# Substitutions in a nanobody against an SMI1/KNR4 family protein

The target is an SMI1/KNR4 family protein from Flavobacteriaceae, possibly a single domain of it. The site combines a helical segment with neighbouring loops and strands, and mixes acidic and hydrophobic side chains. The binder is a 119-residue nanobody, numbered sequentially rather than by an antibody scheme.

Target sequence: MKYDLELSILNQVEDKTDKSNLRKKLSESDLNQLRLNHSGISEEYLTYLKEIGSGSFKESQFKVQDYLFDLSELGLEDIYELKDEIKFFGDNFAGDLAGFDFEKNPSEVIEFWHDDGTIYETGKSFKEYIGEKIGIE

Starting nanobody: QVQLVESGGGLVQAGGSLRLSCAASGSISSSNPMGWYRQAPGKQRELVAAISSREIIFYADSVKGRFTISRDNAKNTVYLQMNSLKPGDTAVYYCNLRYYDGGDAEDYWGQGTQVTVSS

Structure prediction before any mutation:
Amino acid sequence: MKYDLELSILNQVEDKTDKSNLRKKLSESDLNQLRLNHSGISEEYLTYLKEIGSGSFKESQFKVQDYLFDLSELGLEDIYELKDEIKFFGDNFAGDLAGFDFEKNPSEVIEFWHDDGTIYETGKSFKEYIGEKIGIE
Amino acid sequence: QVQLVESGGGLVQAGGSLRLSCAASGSISSSNPMGWYRQAPGKQRELVAAISSREIIFYADSVKGRFTISRDNAKNTVYLQMNSLKPGDTAVYYCNLRYYDGGDAEDYWGQGTQVTVSS
């Protein structure tokens, strides 16, 4: 598995009684649907969904969705105008979103910061990004 | 037609807590995003928090870490738990629901509930 280290860390640090740590692993059919819907989607993100699964981790520190969304999901598309190629996979429960820019570099994670509504290019792949959220140094 | 009814406002001392509720009724779907805005005297209405039907959440920076938004899709109700309240949180708080019909978006608003934080 590509995410063995991340799973090991989660097993070590997560509260086993906290239901927010329950995740849903996606099937190959689900992953293929995401590939069809989003040309060029990160394979690291899809592999994460298969091996770790969608949902939150570390007692709701971060949530990864099994679909990509934009600001209309929150009703904010008229407040913050983002190009259509920006799609999000998750959030930190604190107003910051994480996603991809399919026009520029769909392999790099970008963040949307609620402070000023700007997009930050992290320079990290999905695996690097999510590894840091899980606690890889 | 959508109706939104807020409750839970009031007077509280700084450092205190309040919980706001907003029940939506009428021609609605559990898929509509909902949120809270506030307006202090002499200021523009500002976003406080938003939540999708799938519980994707957004907070304004000024309330991050102190306020928690949640929703109960079965009741079409959104909540705002406000902790560590400051005098600067004093405002009328408005519930919002955004309705999408045929590609058009329409915002519905409640009448507002007053929150007053005394020092």
């Amino acid at each position: 598995m590509k995410y063995d280290l991340e799973l090991s860390i989660l097993n070590q640090v997560e509260d086993k009684t906290d239901k927010s740590n329950l995740r849903k692993k996606l099937s190959e059919s689900d992953l293929n649907q995401l590939r069809l819907n989003h040309s060029g989607i990160s394979e690291e993100y899809l592999t994460y969904l298969k091996e770790i699964g969608s949902g939150s981790f570390k007692e709701s520190q971060f949530k990864v969705q099994d679909y990509l969304f934009d600001l209309s999901e929150l009703g904010l598309e008229d407040i913050y105008e983002l190009k259509d190629e920006i799609k999000f996979f998750g959030d930190n429960f604190a107003g910051d979103l994480a996603g991809f820019d399919f026009e520029k570099n769909p392999s790099e994670v970008i963040e949307f910061w609620h402070d000023d509504g700007t997009i930050y290019e992290t320079g990290k792949s999905f695996k690097e990004y999510i590894g840091e959220k899980i606690g890889i140094e | 037609q959508v109706q939104l009814v807020e409750s839970g406002g009031g007077l509280v001392q700084a450092g205190g807590s309040l919980r706001l509720s907003c029940a939506a009724s009428g021609s609605i779907s559990s898929s509509n995003p909902m949120g809270w805005y506030r307006q202090a005297p002499g200021k523009q209405r500002e976003l406080v928090a938003a939540i999708s039907s799938r519980e994707i959440i957004f907070y304004a920076d000024s309330v991050k870490g102190r306020f928690t938004i949640s929703r109960d899709n079965a009741k079409n109700t959104v909540y705002l738990q406000m902790n560590s309240l400051k005098p600067g949180d004093t405002a009328v708080y408005y519930c919002n629901l955004r309705y999408y019909d045929g590609g058009d978006a329409e915002d519905y608003w409640g009448q507002g509930t007053q929150v007053t934080v005394s020092s």

Every structure here is computed, as is every judgement that binding rises or falls; nothing is measured. Each trial modifies the current lead, initially the starting nanobody, and is compared with it. Substitutions are always in the binder, and they come in pairs, so neither partner can take sole credit or blame.

## Trial 1: S52N and F58Y

Both positions lie in CDR2. S52 hydrogen-bonds to target E73, and F58 rests among target L74, L76, Y80, G95, F112 and H114.

Under this variant, interaction with the target is predicted to be disfavoured. N52 still bonds to E73, and Y58 adds hydrogen bonds to target Y80 and the H114 backbone, but leaves L74, G95 and F112. The polar gains may not repay the lost packing.

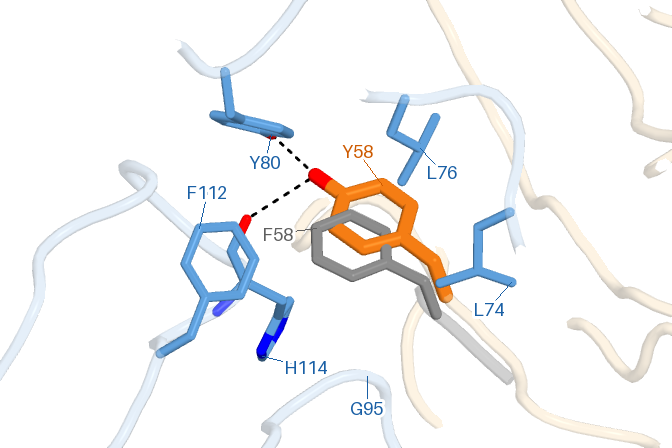
F58Y near target L76, Y80 and F112, with the old side chain gray, the new one orange and target residues blue. These views use one predicted model apiece and draw its polar contacts as dashes; a bond that most other predictions lack is treated as absent in the text.

## Trial 2: P33M and S52T

P33, in CDR1, lies against target L74 and G75, while S52 bonds to target E73.

The binder is now expected to bind much less readily, and no reliable pose emerges. Methionine is longer and more flexible than proline, and threonine adds a methyl group, so crowding is possible.

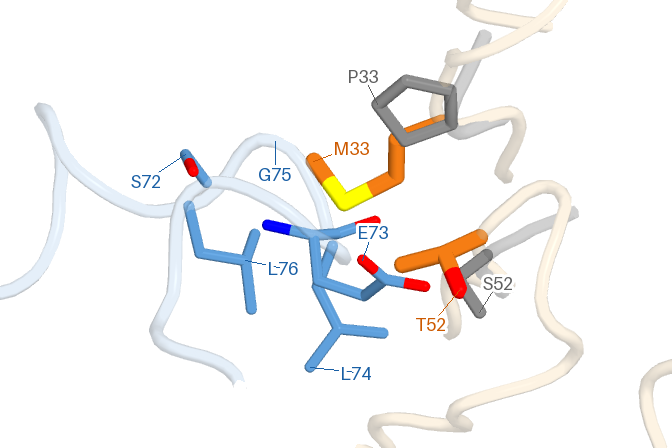
P33M and S52T laid onto the earlier design's pose, beside target E73, L74 and G75.

## Trial 3: P33V and R98K

P33 covers target L74 and G75. R98, in CDR3, touches target G75 and D78 and forms salt bridges with E77 and D78.

This variant is predicted to bind far worse and cannot be placed with confidence. Keeping similar size at 33 and positive charge at 98 seems insufficient; proline's rigidity or arginine's broad charged tip may matter.

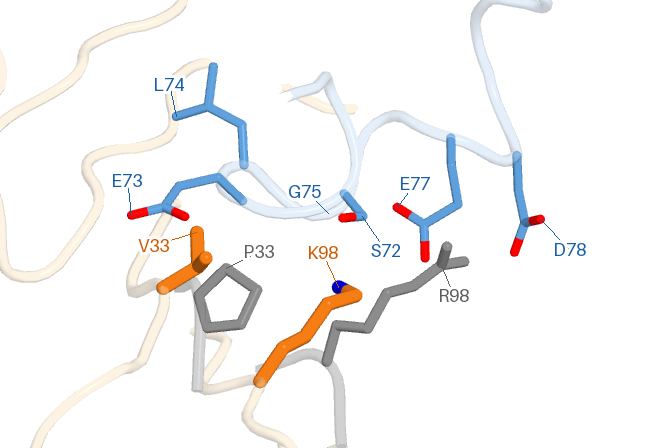
P33V and R98K beside target L74, G75, E77 and D78.

## Trial 4: I57V and Y99D

I57, in CDR2, only grazes target L74 and G95. Y99, in CDR3, has no lasting contact with the target.

After these substitutions, the modelled binder likely binds tighter and becomes the current lead. V57 remains peripheral, also brushing target L97, and D99 stays out of contact. Binder P33 gains packing on target E73 and binder Y100 on target S72, while R98 loses its packing on target D78. The benefit may be indirect, through how the loops settle.

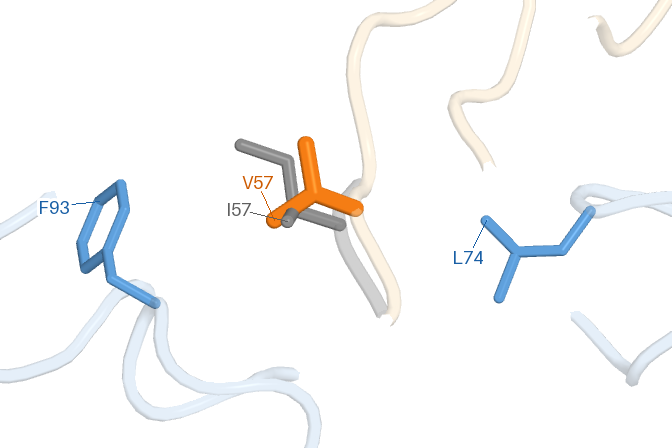
I57V near target L74 and F93.

## Trial 5: E55D and V57A

E55, in CDR2, makes no persistent target contact, and V57 brushes target L74, G95 and L97.

The computed verdict on binding is much improved, and this becomes the current lead, retaining Y99D. The substituted residues' contacts are unchanged and do not explain the gain. Elsewhere, binder R54 hydrogen-bonds to target Y67, and framework D61 gains hydrogen bonds with target D115, although some packing is lost. Shorter side chains may let CDR2 seat differently.

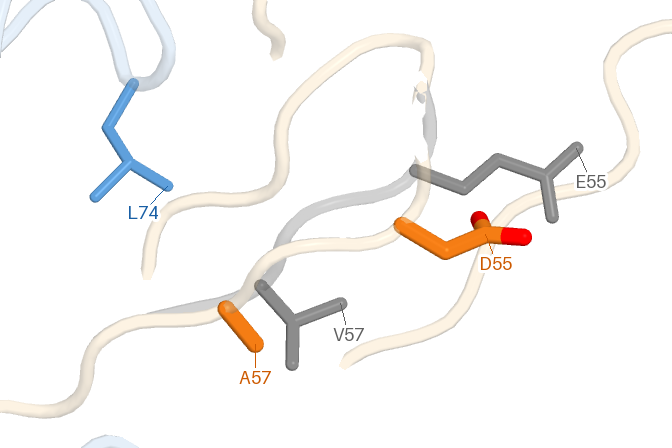
V57A and E55D, with target L74.

## Trial 6: I56V and Y100F

I56, in CDR2, packs against target F69, E73 and L74. Y100, in CDR3, hydrogen-bonds to target E77 and the S72 backbone.

Against the target, this pair makes for a much worse predicted binder, so the current lead stays. V56 no longer reaches E73, and F100 only skims S72 and E77. The missing hydroxyl probably contributes, since phenylalanine cannot supply those hydrogen bonds.

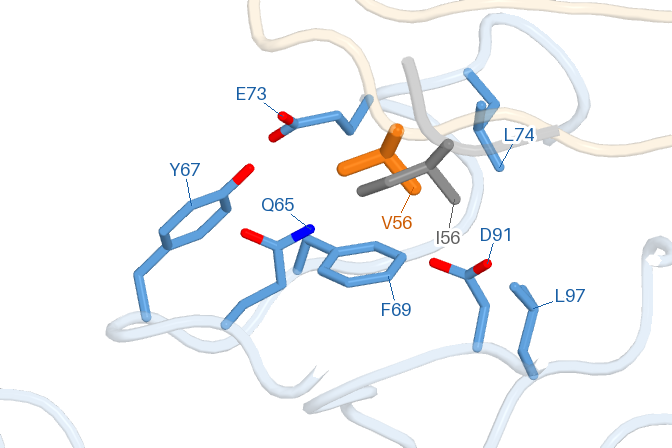
I56V among target F69, E73 and L74.

## Trial 7: R54E and R98G

R54, in CDR2, packs on and hydrogen-bonds to target Y67 and forms a salt bridge with target E73. R98 pairs with target E77 and D78.

Under this variant, modelled interaction is strongly disfavoured. E54 makes only a backbone hydrogen bond to target K63, G98 loses contact, and binder S52 releases E73. Removing both positive charges and adding a negative one likely suits this acidic surface poorly.

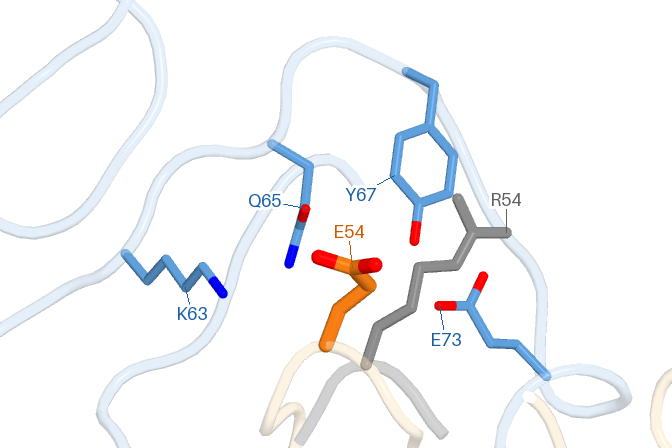
R54E near target K63, Y67 and E73.

## Trial 8: P33V and R54S

In the current lead, P33 sits against target E73, L74 and G75, and R54 engages target Y67 and E73.

The binder is now predicted to bind far less readily, with no dependable pose. Both substitutions affect residues touching E73, so they may undermine the same patch.

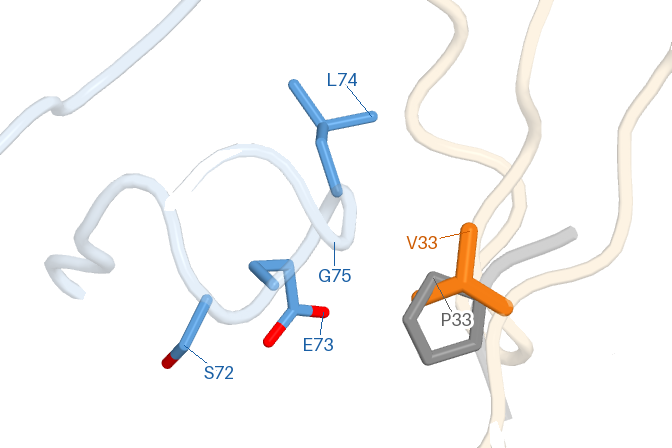
P33V beside target E73, L74 and G75.

## Trial 9: S52N and R98K

S52 hydrogen-bonds to target E73, and R98 bridges target E77 and D78.

This variant is expected to bind much worse. K98 keeps the salt bridge to D78 but not E77, plausibly because lysine's compact tip spans two carboxylates less easily. N52 bonds to E73, yet binder R54 loses its salt bridge there and its hydrogen bond to target Y67. Asparagine may disturb that neighbour.

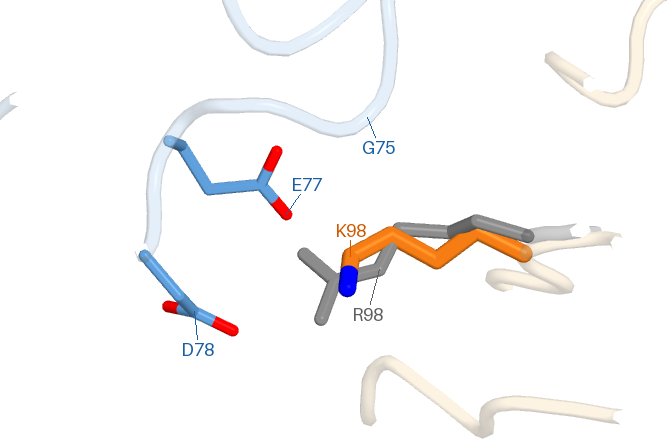
R98K with target G75, E77 and D78.

## Trial 10: F58M and Y59R

F58 now contacts target L76, Y80, F112, W113 and D115. Its CDR2 neighbour Y59 lies on target A94 and G95.

After this pair, the binder likely binds far more loosely in the model. M58 still occupies the hydrophobic patch, but R59 trades tyrosine's packing for a backbone hydrogen bond to target H114, and binder D61 loses its contacts with H114. Flexible side chains may support this region less well than aromatic rings.

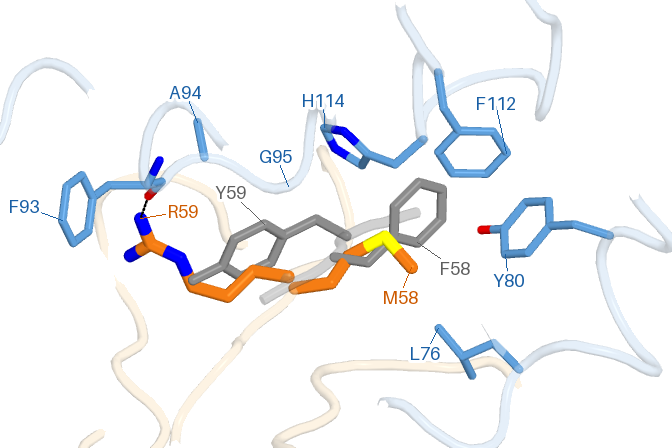
F58M and Y59R near target L76, Y80, A94, G95 and F112.

## Trial 11: R54G and A57I

R54 holds target Y67 and E73, while A57 lightly touches target L74, G95 and L97.

Predicted binding is greatly worsened, and no convincing pose is found. Glycine cannot make arginine's side-chain contacts. Isoleucine at 57 allowed a pose in the starting design, so losing R54 is the more suspect change.

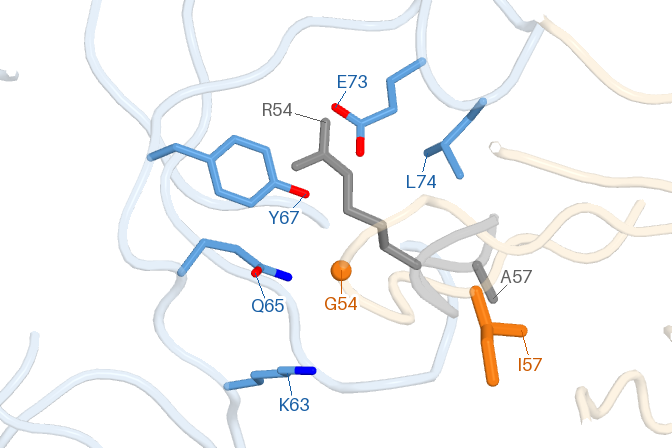
R54G and A57I with target Y67, E73 and L74.

## Trial 12: R54S and D55G

R54 bonds to target Y67 and E73, whereas D55 has no stable target contact.

These substitutions make for a far worse binder in the prediction. S54 hydrogen-bonds to both Y67 and E73, but lacks the salt bridge and the packing, and binder S52 and I56 lose contacts with E73. Hydrogen bonds alone seem unable to replace arginine, though G55 may also loosen the loop.

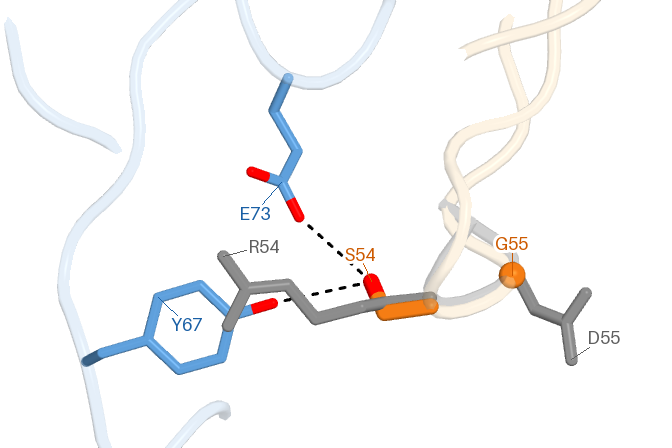
R54S and D55G beside target Y67 and E73.

## Trial 13: R54N and R98N

R54 forms a salt bridge with target E73, and R98 does so with target E77 and D78.

Interaction is predicted to be heavily disfavoured, and the pose is uncertain. Asparagine is polar but short and neutral, so it probably cannot answer these acidic groups as arginine does.

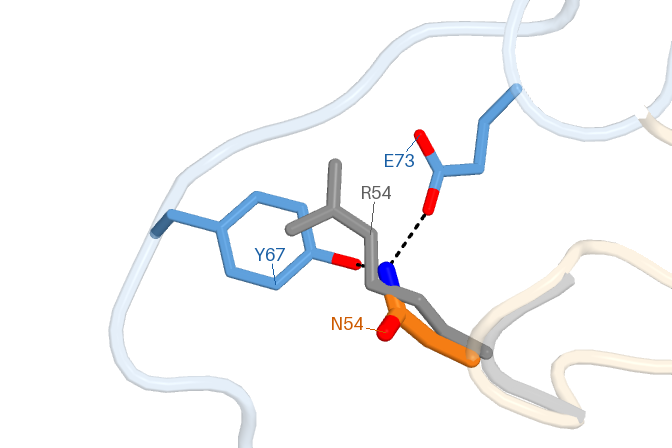
R54N with target Y67 and E73.

## Trial 14: R98Q and Y100P

R98 touches target G75 and pairs with E77 and D78. Y100 packs on and bonds to target S72 and E77.

The modelled binder now binds much less readily. Q98 keeps only the G75 contact, and P100 makes no sustained contact. The likely cost is that CDR3 gives up its polar hold on the acidic loop.

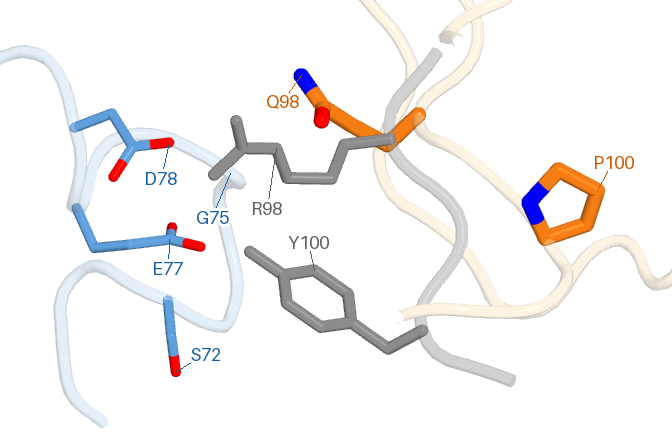
R98Q and Y100P near target S72, G75, E77 and D78.

## Trial 15: A57S and Y59R

A57 grazes target L74, G95 and L97, and Y59 packs on target A94 and G95.

This variant is computed to bind far worse. S57 brushes only L74, and R59 merely skims target F93, A94 and H114. Binder D61 again loses its H114 contacts, as in the other Y59R variant, suggesting that tyrosine helps position this edge of the interface.

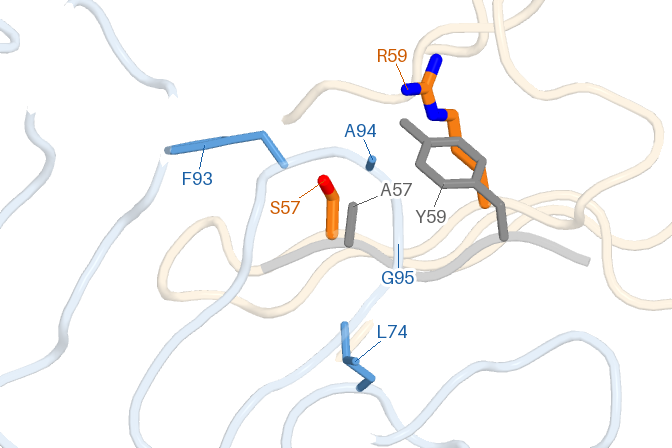
Y59R and A57S near target L74, F93, A94 and G95.

## Trial 16: S52Y and A57N

S52 bonds to target E73, and A57 sits at the fringe of target L74, G95 and L97.

After these substitutions, binding is expected to be far looser, and no trustworthy pose results. Tyrosine may be too bulky for serine's place, and asparagine may suit the nonpolar surroundings poorly.

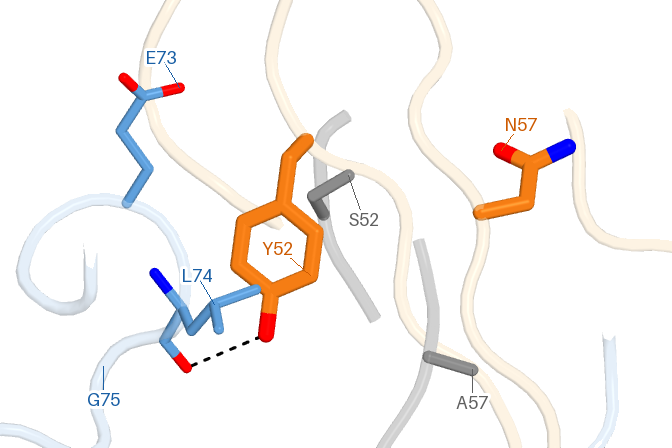
S52Y and A57N beside target E73, L74 and G75.

## What the target wants

The best design is that of trial 5, carrying E55D, I57A (by way of valine) and Y99D. It is predicted to bind far better than the start, with a confidently modelled interface.

Final nanobody: QVQLVESGGGLVQAGGSLRLSCAASGSISSSNPMGWYRQAPGKQRELVAAISSRDIAFYADSVKGRFTISRDNAKNTVYLQMNSLKPGDTAVYYCNLRDYDGGDAEDYWGQGTQVTVSS

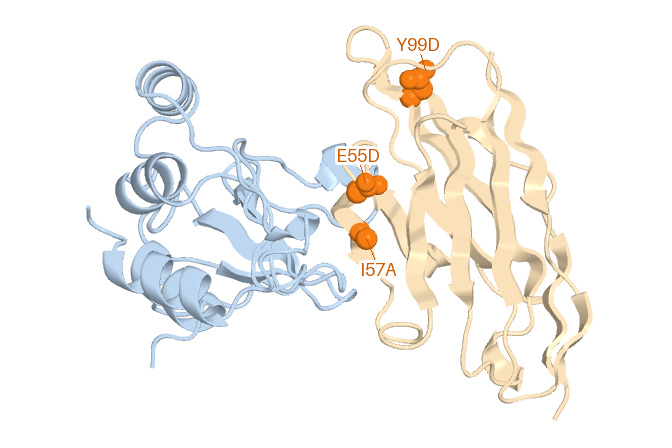
The final complex, with the target pale blue, the binder pale orange and side chains that differ from the start as orange spheres.

The predictions favour long, positive side chains facing the target's acids: binder R54 at target E73 and Y67, and binder R98 at target E77 and D78. Beside them, they favour a small hydroxyl at 52, proline at 33, and tyrosine at 100 to bond with target S72 and E77.

The hydrophobic contacts appear to want isoleucine at binder 56, against target F69 and L74, phenylalanine at 58, against target L76, Y80 and F112, and tyrosine at 59, over target A94 and G95. The framework also takes part, though its positions go untested: binder Y37 and L47 cover target I79 and L76, D61 bonds to target H114 and D115 despite the latter's like charge, and K64 pairs with target D96.

The predicted gains come from the margins, with a small nonpolar residue at 57 and aspartates at 55 and 99. Within the limits of paired substitutions, the predictions favour exploring such peripheral positions and avoiding the loss of either arginine, extra bulk at 52, or replacement of the contacting proline and aromatic residues, even by close relatives.